# Reading a nanobody interface, substitution by substitution

The target is a polymerase beta nucleotidyltransferase domain-containing protein from Nitrospirota: MITIKDDVIAKLKSFLLGYDNAIFAFLFGSYAEGSVTRDSDLDIAIFFNSRPDIYMRNELRGELEKMLGKTADLVALNDASPVIRMQVLRKGILLVNKYPMVYNEFFVNTIKEYYDLKQNRKQIEENIFKGRIYA

The starting binder is a nanobody: QVQLVEYGGGSVQAGGYLRLSCVASGSDFLFGTMGWYRQAPGKERELVASIGLLGRTNYADSVKGRFTISRDNAKNTVYLQMNSLKPEDTAVYYCAAKGFYSDSPSYWGQGTQVTVSS

In silico complex, binder last:
């Protein structure tokens, strides 16, 4: 169990260190949380230097799947919602961080956007609740 | 407000060299990609060279081996060393920058004239 997860992490780190369009990256989902099954997908989140189009994403996913022998889901953190970003930051395993200043800015912005989203949702829910009580 | 300012344009003889620089001001954050475009009279603006935050470069075929792009992230500055200049390199050269969330350059300089005489 530890050997399989450690082998996946080592392969991913090695690949991502050589991939010059990745600034930082995480393994997240079931592999990061230790709930791996034989059919579990690999959830890989990458913050790209230059945001990839669909063809580049599919090519990268294919390379990862070939290298790892497993199905992979690829999340571009550049495009991800604050909820997904926060989930990755809280529960993910940091694989590479090639530029800490960019990572730190991403981290701060994610927290700020996440709590803004959470406050807006809470306010909407409170207004709906008030309407039902006084209506 | 982010501003890009080009320096180092001018006139040179064919076979000569110029070094362009572009300073980004108005922000502490880094751009994912910085680069140089050029536009000759009557032609469309074309990519000359670009460079990512980690040093990945891309060059137009017409300038490979003659031009070198580099960046100094501490100064938020990008450079273009232009060697073995040809009259065909005559154009207005524009600095461009792209953040991490955009597909195309979001910031452009005013441009600097480069003229290469035969």
């Amino acid at each position: 169990m530890i050997t399989i997860k450690d082998d996946v992490i080592a392969k991913l780190k090695s690949f991502l260190l050589g991939y010059d369009n990745a600034i930082f990256a995480f393994l997240f989902g079931s592999y990061a949380e230790g709930s791996v099954t034989r059919d579990s997908d690999l959830d890989i989140a990458i913050f790209f230097n230059s945001r990839p189009d669909i063809y580049m994403r599919n090519e990268l996913r294919g390379e990862l799947e070939k290298m790892l022998g497993k199905t992979a889901d690829l999340v571009a953190l550049n495009d991800a919602s604050p909820v997904i970003r926060m989930q990755v930051l809280r529960k993910g395993i940091l694989l590479v961080n090639k530029y800490p200043m960019v990572y730190n800015e991403f981290f701060v912005n994610t927290i700020k956007e996440y709590y803004d989203l959470k406050q807006n949702r809470k306010q909407i829910e409170e207004n709906i609740f008030k309407g039902r009580i006084y209506a | 407000q982010v501003q890009l300012v080009e320096y180092g344009g001018g006139s040179v003889q064919a076979g000569g060299y110029l070094r362009l620089s572009c300073v980004a001001s108005g922000s502490d954050f880094l751009f994912g990609t910085m680069g140089w475009y050029r536009q000759a009279p009557g032609k469309e603006r074309e990519l000359v060279a670009s460079i990512g935050l980690l040093g990945r470069t891309n060059y137009a075929d017409s300038v490979k081996g003659r031009f070198t792009i580099s960046r100094d992230n501490a100064k938020n500055t990008v450079y273009l060393q232009m060697n073995s200049l040809k009259p065909e390199d005559t154009a207005v050269y524009y600095c461009a920058a792209k953040g991490f969330y955009s597909d195309s350059p979001s910031y452009w300089g005013q441009g600097t004239q480069v003229t290469v005489s035969s």

The target site spans strand residues I23, F47 and F48, loop residues D20, N49, S50, R51 and Y99, and helix residues N78, R85, M101, V102, E105 and F106. Numbering runs sequentially along each chain rather than by an antibody scheme. All structures here are computed, so every binding effect is a prediction, not a measurement.

## G to E at position 32, G to N at 52, Y to L at 101

The binder's G32 (CDR1) makes a backbone hydrogen bond to target N49, which G52 (CDR2) only grazes. Its Y101 (CDR3) rests against target F47 and N78. Where does this variant land relative to the starting design?

Prediction: Far below it. No reliable pose emerges. Larger side chains may crowd target N49, but the three effects cannot be separated.

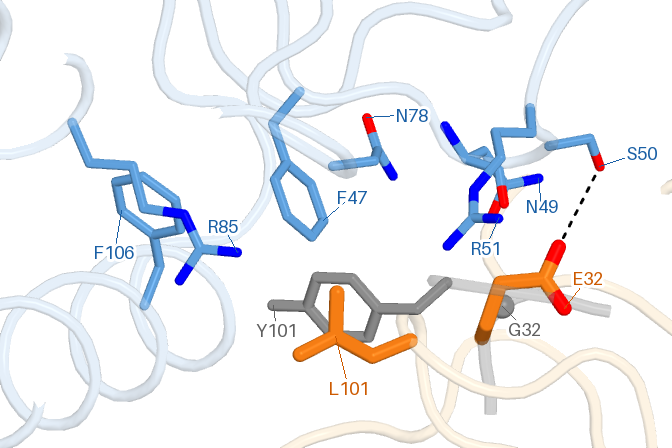
Y to L at 101 and G to E at 32 near target F47, N49 and N78, with old side chains gray, new ones orange and target residues blue. Each close-up shows one of several predicted models, with close polar atoms joined by dashes; some don't hold up in repeat predictions, and the text doesn't count them.

## D to N at position 28

The binder's D28 (CDR1) has no lasting target contact. Does removing its charge bring about stronger binding?

Prediction: Yes, stronger binding results, and the substitution is kept. Asparagine makes no lasting contact either, so the contacts leave the gain unexplained.

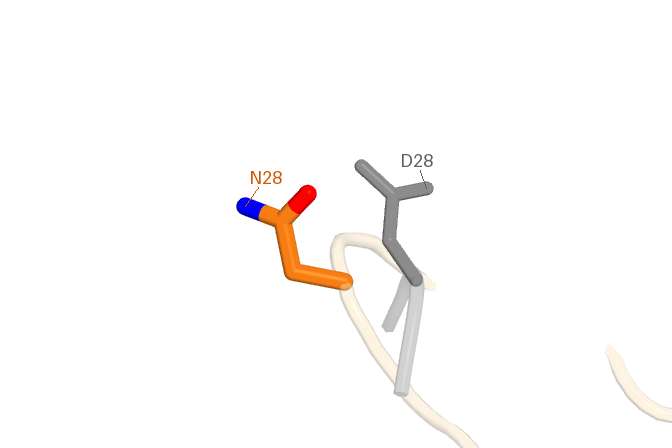
D to N at 28, with no target residue close enough to draw.

## Y to R at position 101

The binder's Y101 lies against target F47 and N78, and its backbone hydrogen-bonds to target R51. Would arginine be an affinity-maturing change?

Prediction: No, it erodes affinity and is dropped. Arginine bonds to the target's N78 backbone and forms a salt bridge with E113, but sits near the target's positive R85. Repulsion and lost aromatic packing probably outweigh the new bonds.

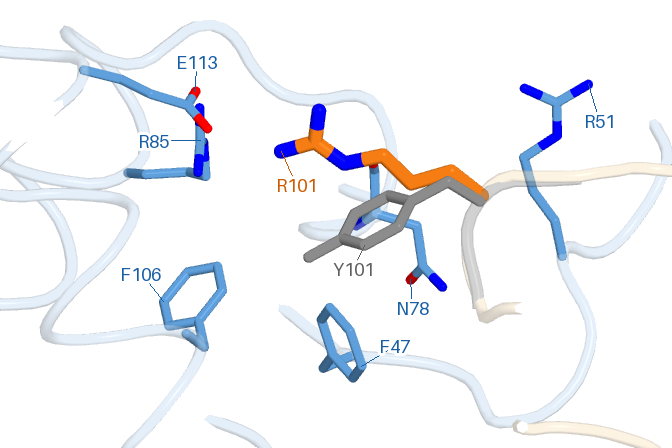
Y to R at 101 among target F47, N78, R85 and E113.

## L to T at position 53

The binder's L53 (CDR2) packs against target Y99 and makes a backbone hydrogen bond to target N49. Would this variant lose grip on the target?

Prediction: Yes, its grip would loosen greatly, leaving no credible pose. Threonine, shorter and more polar, may cover the tyrosine ring poorly.

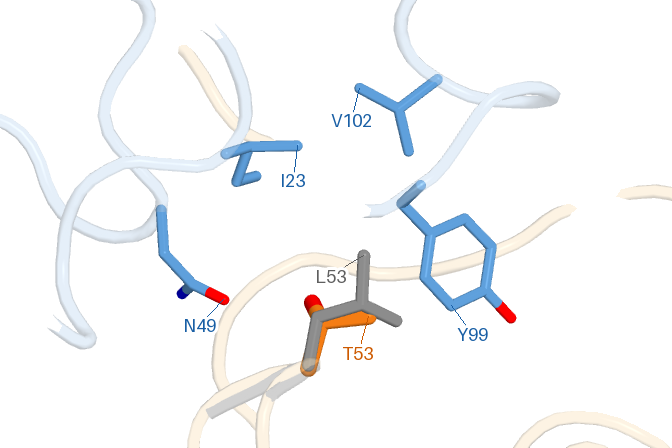
L to T at 53, overlaid on the earlier design's pose beside target N49 and Y99.

## F to S at position 29, L to P at 54

The binder's F29 (CDR1) has no stable target contact, while its L54 (CDR2) leans on target I23 and K98. How does this pair change affinity?

Prediction: It probably raises it, and both substitutions carry forward. Serine hydrogen-bonds to target E105, and proline nestles against target D20 and N49. The binder's L53 gains a backbone bond to target Y99, while its L30 and R56 stop packing against target Y99 and D20, respectively. Either substitution could be responsible.

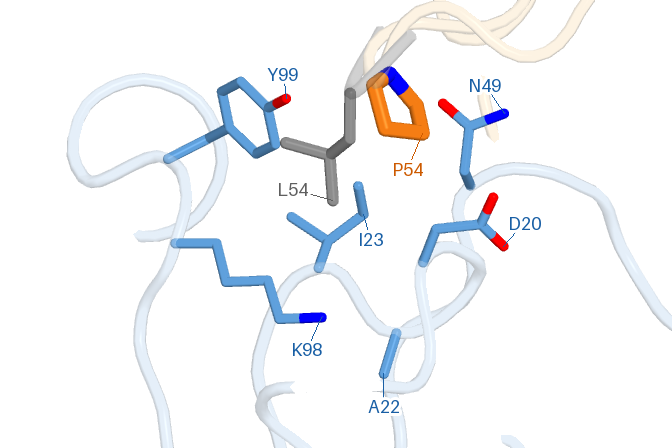
L to P at 54 near target D20, I23, N49 and K98.

## T to D at position 33

The binder's T33 (CDR1) only brushes target N49. Does aspartate reduce affinity?

Prediction: No, affinity seems steady, and threonine stays. Aspartate hydrogen-bonds to target N49 and S50, but the cost of shedding water from its charge may cancel that benefit.

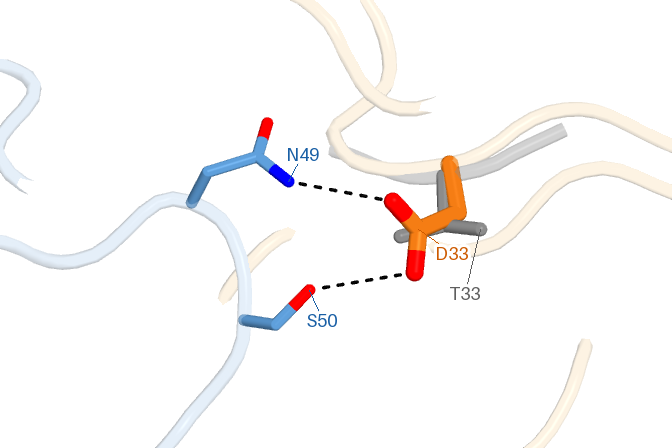
T to D at 33 beside target N49 and S50.

## L to F at position 53, D to S at 103

The binder's L53 now makes backbone bonds to target N49 and Y99 and packs against the latter. Its D103 (CDR3) forms a salt bridge with target R51. Where does this variant land relative to the best design so far?

Prediction: Far below it, with no dependable pose. Phenylalanine may be too bulky, and serine cannot form a salt bridge. Either could explain the drop.

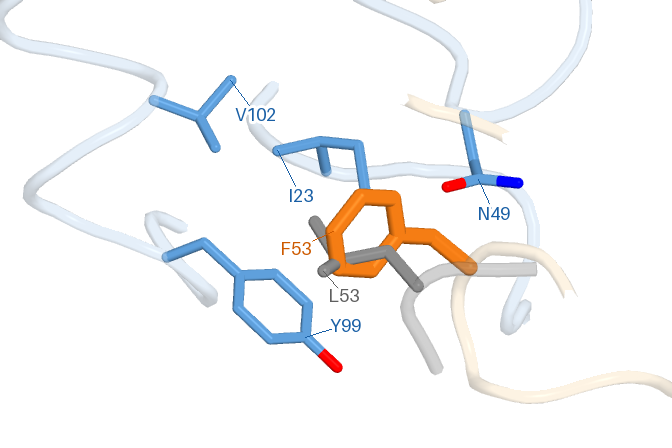
L to F at 53, overlaid on the earlier design's pose near target I23, N49 and Y99.

## S to P at position 29, F to T at 100

The binder's S29 hydrogen-bonds to target E105. Its F100 (CDR3) sits against target F47, N49 and V102, with a backbone bond to N78. Does this pair strengthen binding?

Prediction: No, binding weakens sharply, and the pose becomes uncertain. Proline cannot donate a hydrogen bond, and threonine probably underfills the phenylalanine's space. Neither is tested alone.

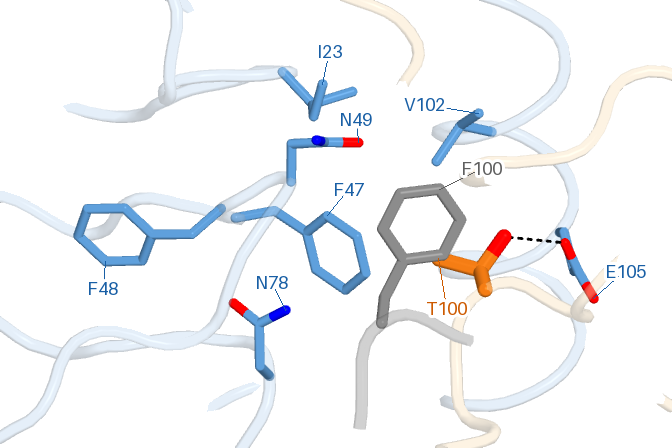
F to T at 100 among target F47, N49, N78 and V102.

## S to H at position 29

The binder's S29 has target E105 as its hydrogen-bond partner. Would histidine mature affinity?

Prediction: No, affinity stays flat, so serine remains. Histidine keeps the bond and also packs against that glutamate, suggesting that either donor serves.

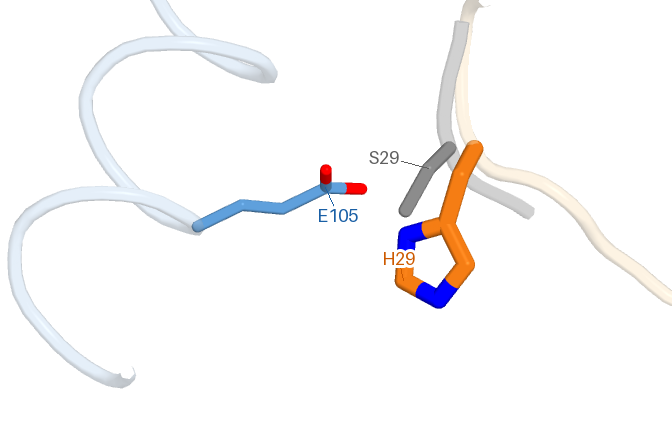
S to H at 29 beside target E105.

## K to R at position 98

The binder's K98 (CDR3) makes only glancing contact with target S50 at this stage. Would the arginine variant lose grip?

Prediction: No, its grip would tighten, making it the best design so far. Arginine hydrogen-bonds to target S50 and the target's N49 backbone. Its broad tip carries several donors and probably engages this loop better than lysine's single amine.

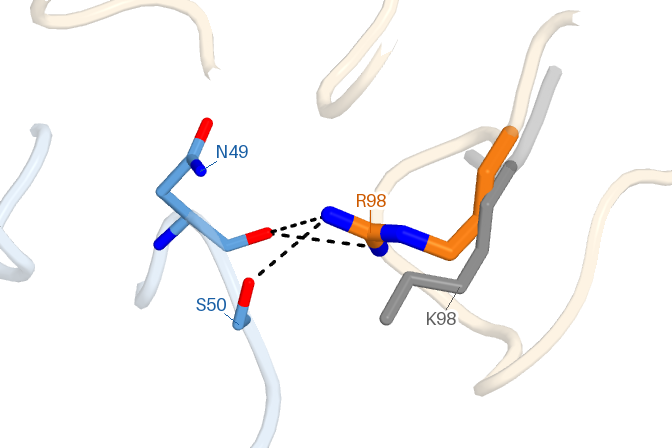
K to R at 98 beside target N49 and S50.

## L to Y at position 30, G to A at 32, G to S at 52

The binder's L30 (CDR1) touches target V102. Its G32 bonds through the backbone to target N49, which G52 skims. How do these substitutions change affinity?

Prediction: They probably raise it, and all three are kept. Tyrosine spreads across target Y99, M101 and V102, while alanine and serine preserve the glycines' contacts. The binder's F100 picks up target I23, and its Y101 loses the backbone bond to target R51. Broader packing or stiffer loops might help, but the credit cannot be divided.

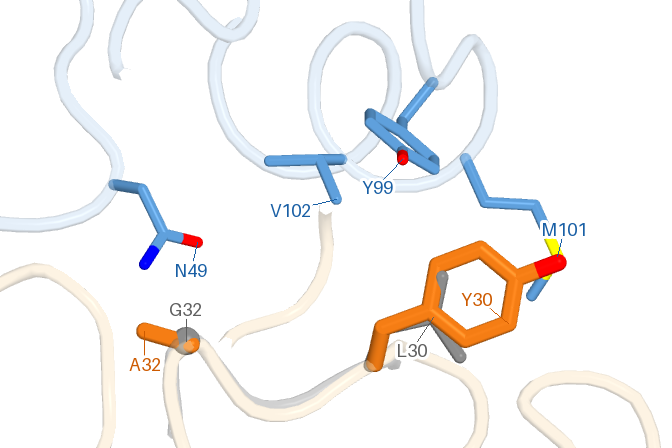
L to Y at 30 and G to A at 32 near target N49, Y99, M101 and V102.

## P to T at position 54

The binder's P54 fits against target D20 and N49. Does threonine reduce affinity?

Prediction: Yes, affinity seems to fall steeply, so proline stays. Threonine contacts target Y99 instead, and the binder's Y30 loses target V102. Proline's rigid ring may hold CDR2 in a shape that suits the site.

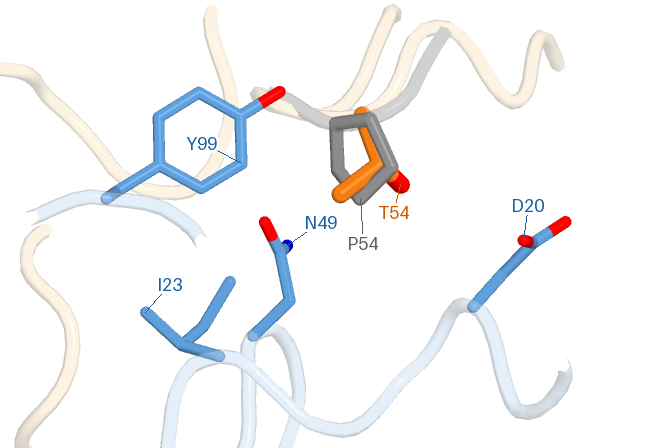
P to T at 54 near target D20, N49 and Y99.

## P to H at position 54, R to Y at 98, Y to A at 101

The binder's P54 meets target D20 and N49, its R98 bonds to target N49 and S50, and its Y101 covers target F47 and N78. Where does this variant land against the best design so far?

Prediction: Far below it. No convincing pose is found, plausibly because three sets of contacts are disturbed at once.

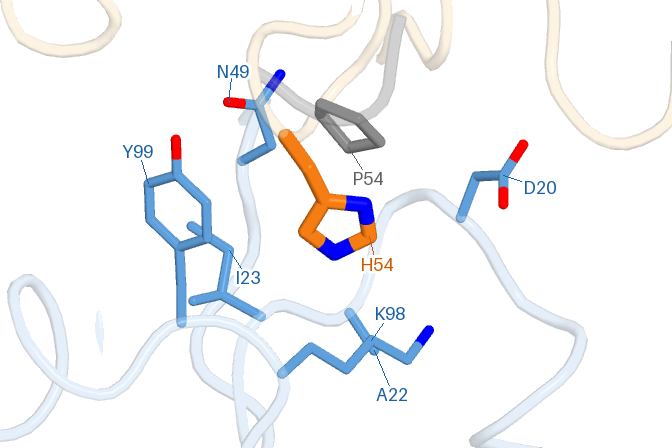
P to H at 54 near target D20, I23 and N49.

## P to L at position 54

This substitution restores the binder's original leucine where proline touches target D20 and N49. Does it bring about stronger binding?

Prediction: No, binding weakens greatly, and proline is retained. Leucine returns to target I23 and K98, and the binder's A32 and R98 add packing against target N49 and S50, respectively. These contacts apparently cannot replace proline's fit or rigidity, which suggests proline contributed to the earlier paired gain.

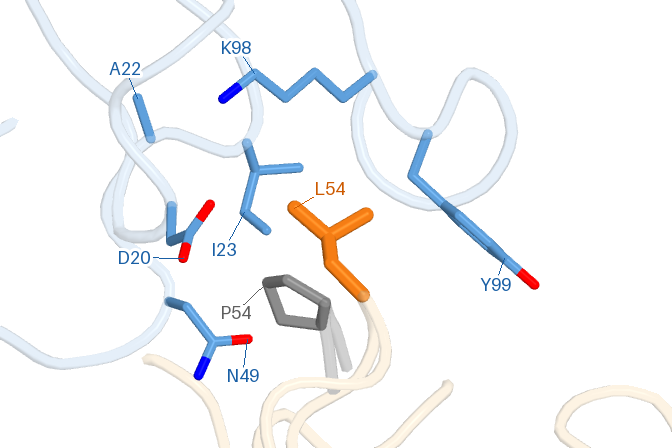
P to L at 54 among target D20, I23, N49 and K98.

## S to D at position 102

The binder's S102 (CDR3) lies just within reach of target R51. Would aspartate be an affinity-maturing change?

Prediction: No, it erodes affinity and is set aside. Aspartate still only grazes the arginine, forming no salt bridge. The contacts do not explain the loss.

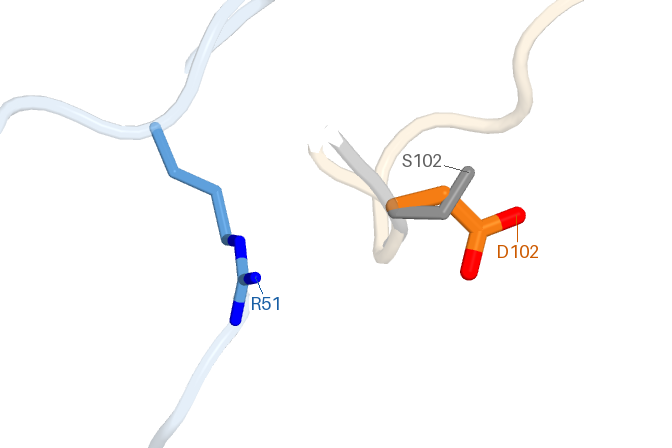
S to D at 102 near target R51.

## Y to I at position 30

The binder's Y30 lies across target Y99, M101 and V102. Would the isoleucine variant lose grip?

Prediction: No, its grip stays about the same, and tyrosine remains. Isoleucine keeps target M101 and V102 but gives up Y99, while the binder's A32 gains packing against target N49. An aromatic ring seems optional here.

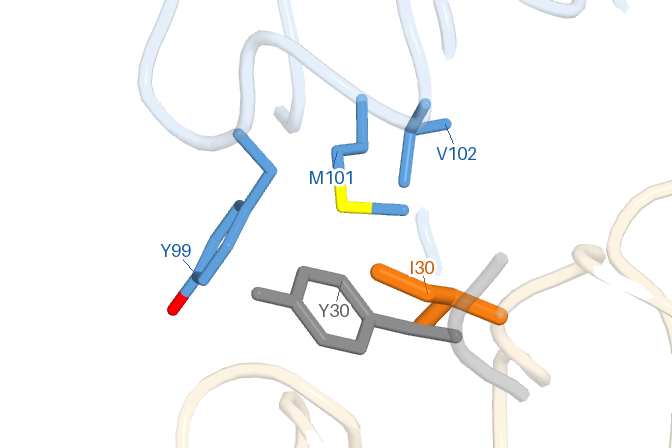
Y to I at 30 against target Y99, M101 and V102.

## The resulting design

The overall best carries N28, S29, Y30, A32, S52, P54 and R98 in place of the starting residues. It has a confidently modeled interface and is predicted to bind far better than the starting design.

Its sequence is: QVQLVEYGGGSVQAGGYLRLSCVASGSNSYFATMGWYRQAPGKERELVASISLPGRTNYADSVKGRFTISRDNAKNTVYLQMNSLKPEDTAVYYCAARGFYSDSPSYWGQGTQVTVSS

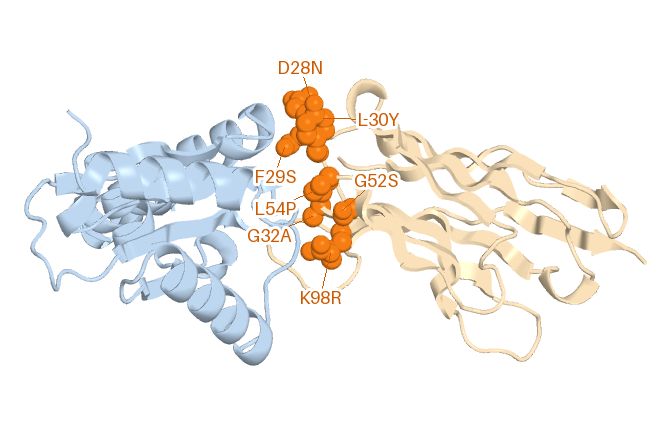
The final complex, with the target pale blue, the binder pale orange and side chains that differ from the start as orange spheres.

## What this target wants from a binder

In CDR3, the predictions favor arginine at 98, bonding to target N49 and S50, and tyrosine at 101, against target F47 and N78. The binder's F100 packs among target I23, F47, N49 and V102, and its D103 pairs with target R51, though neither is tested alone.

In CDR2, they favor leucine at 53 against target Y99 and proline at 54 against target D20 and N49, with the binder's R56 forming a salt bridge to that aspartate. In CDR1, they favor asparagine over aspartate at 28, a hydrogen-bond donor at 29 for target E105, and tyrosine or isoleucine at 30 over target M101 and V102. A small residue at 32 keeps its backbone bond to target N49.

The predictions argue against threonine at 53, threonine or leucine at 54, arginine at 101 and aspartate at 102. Extra hydrogen bonds or a nearby opposite charge do not by themselves promise better predicted binding.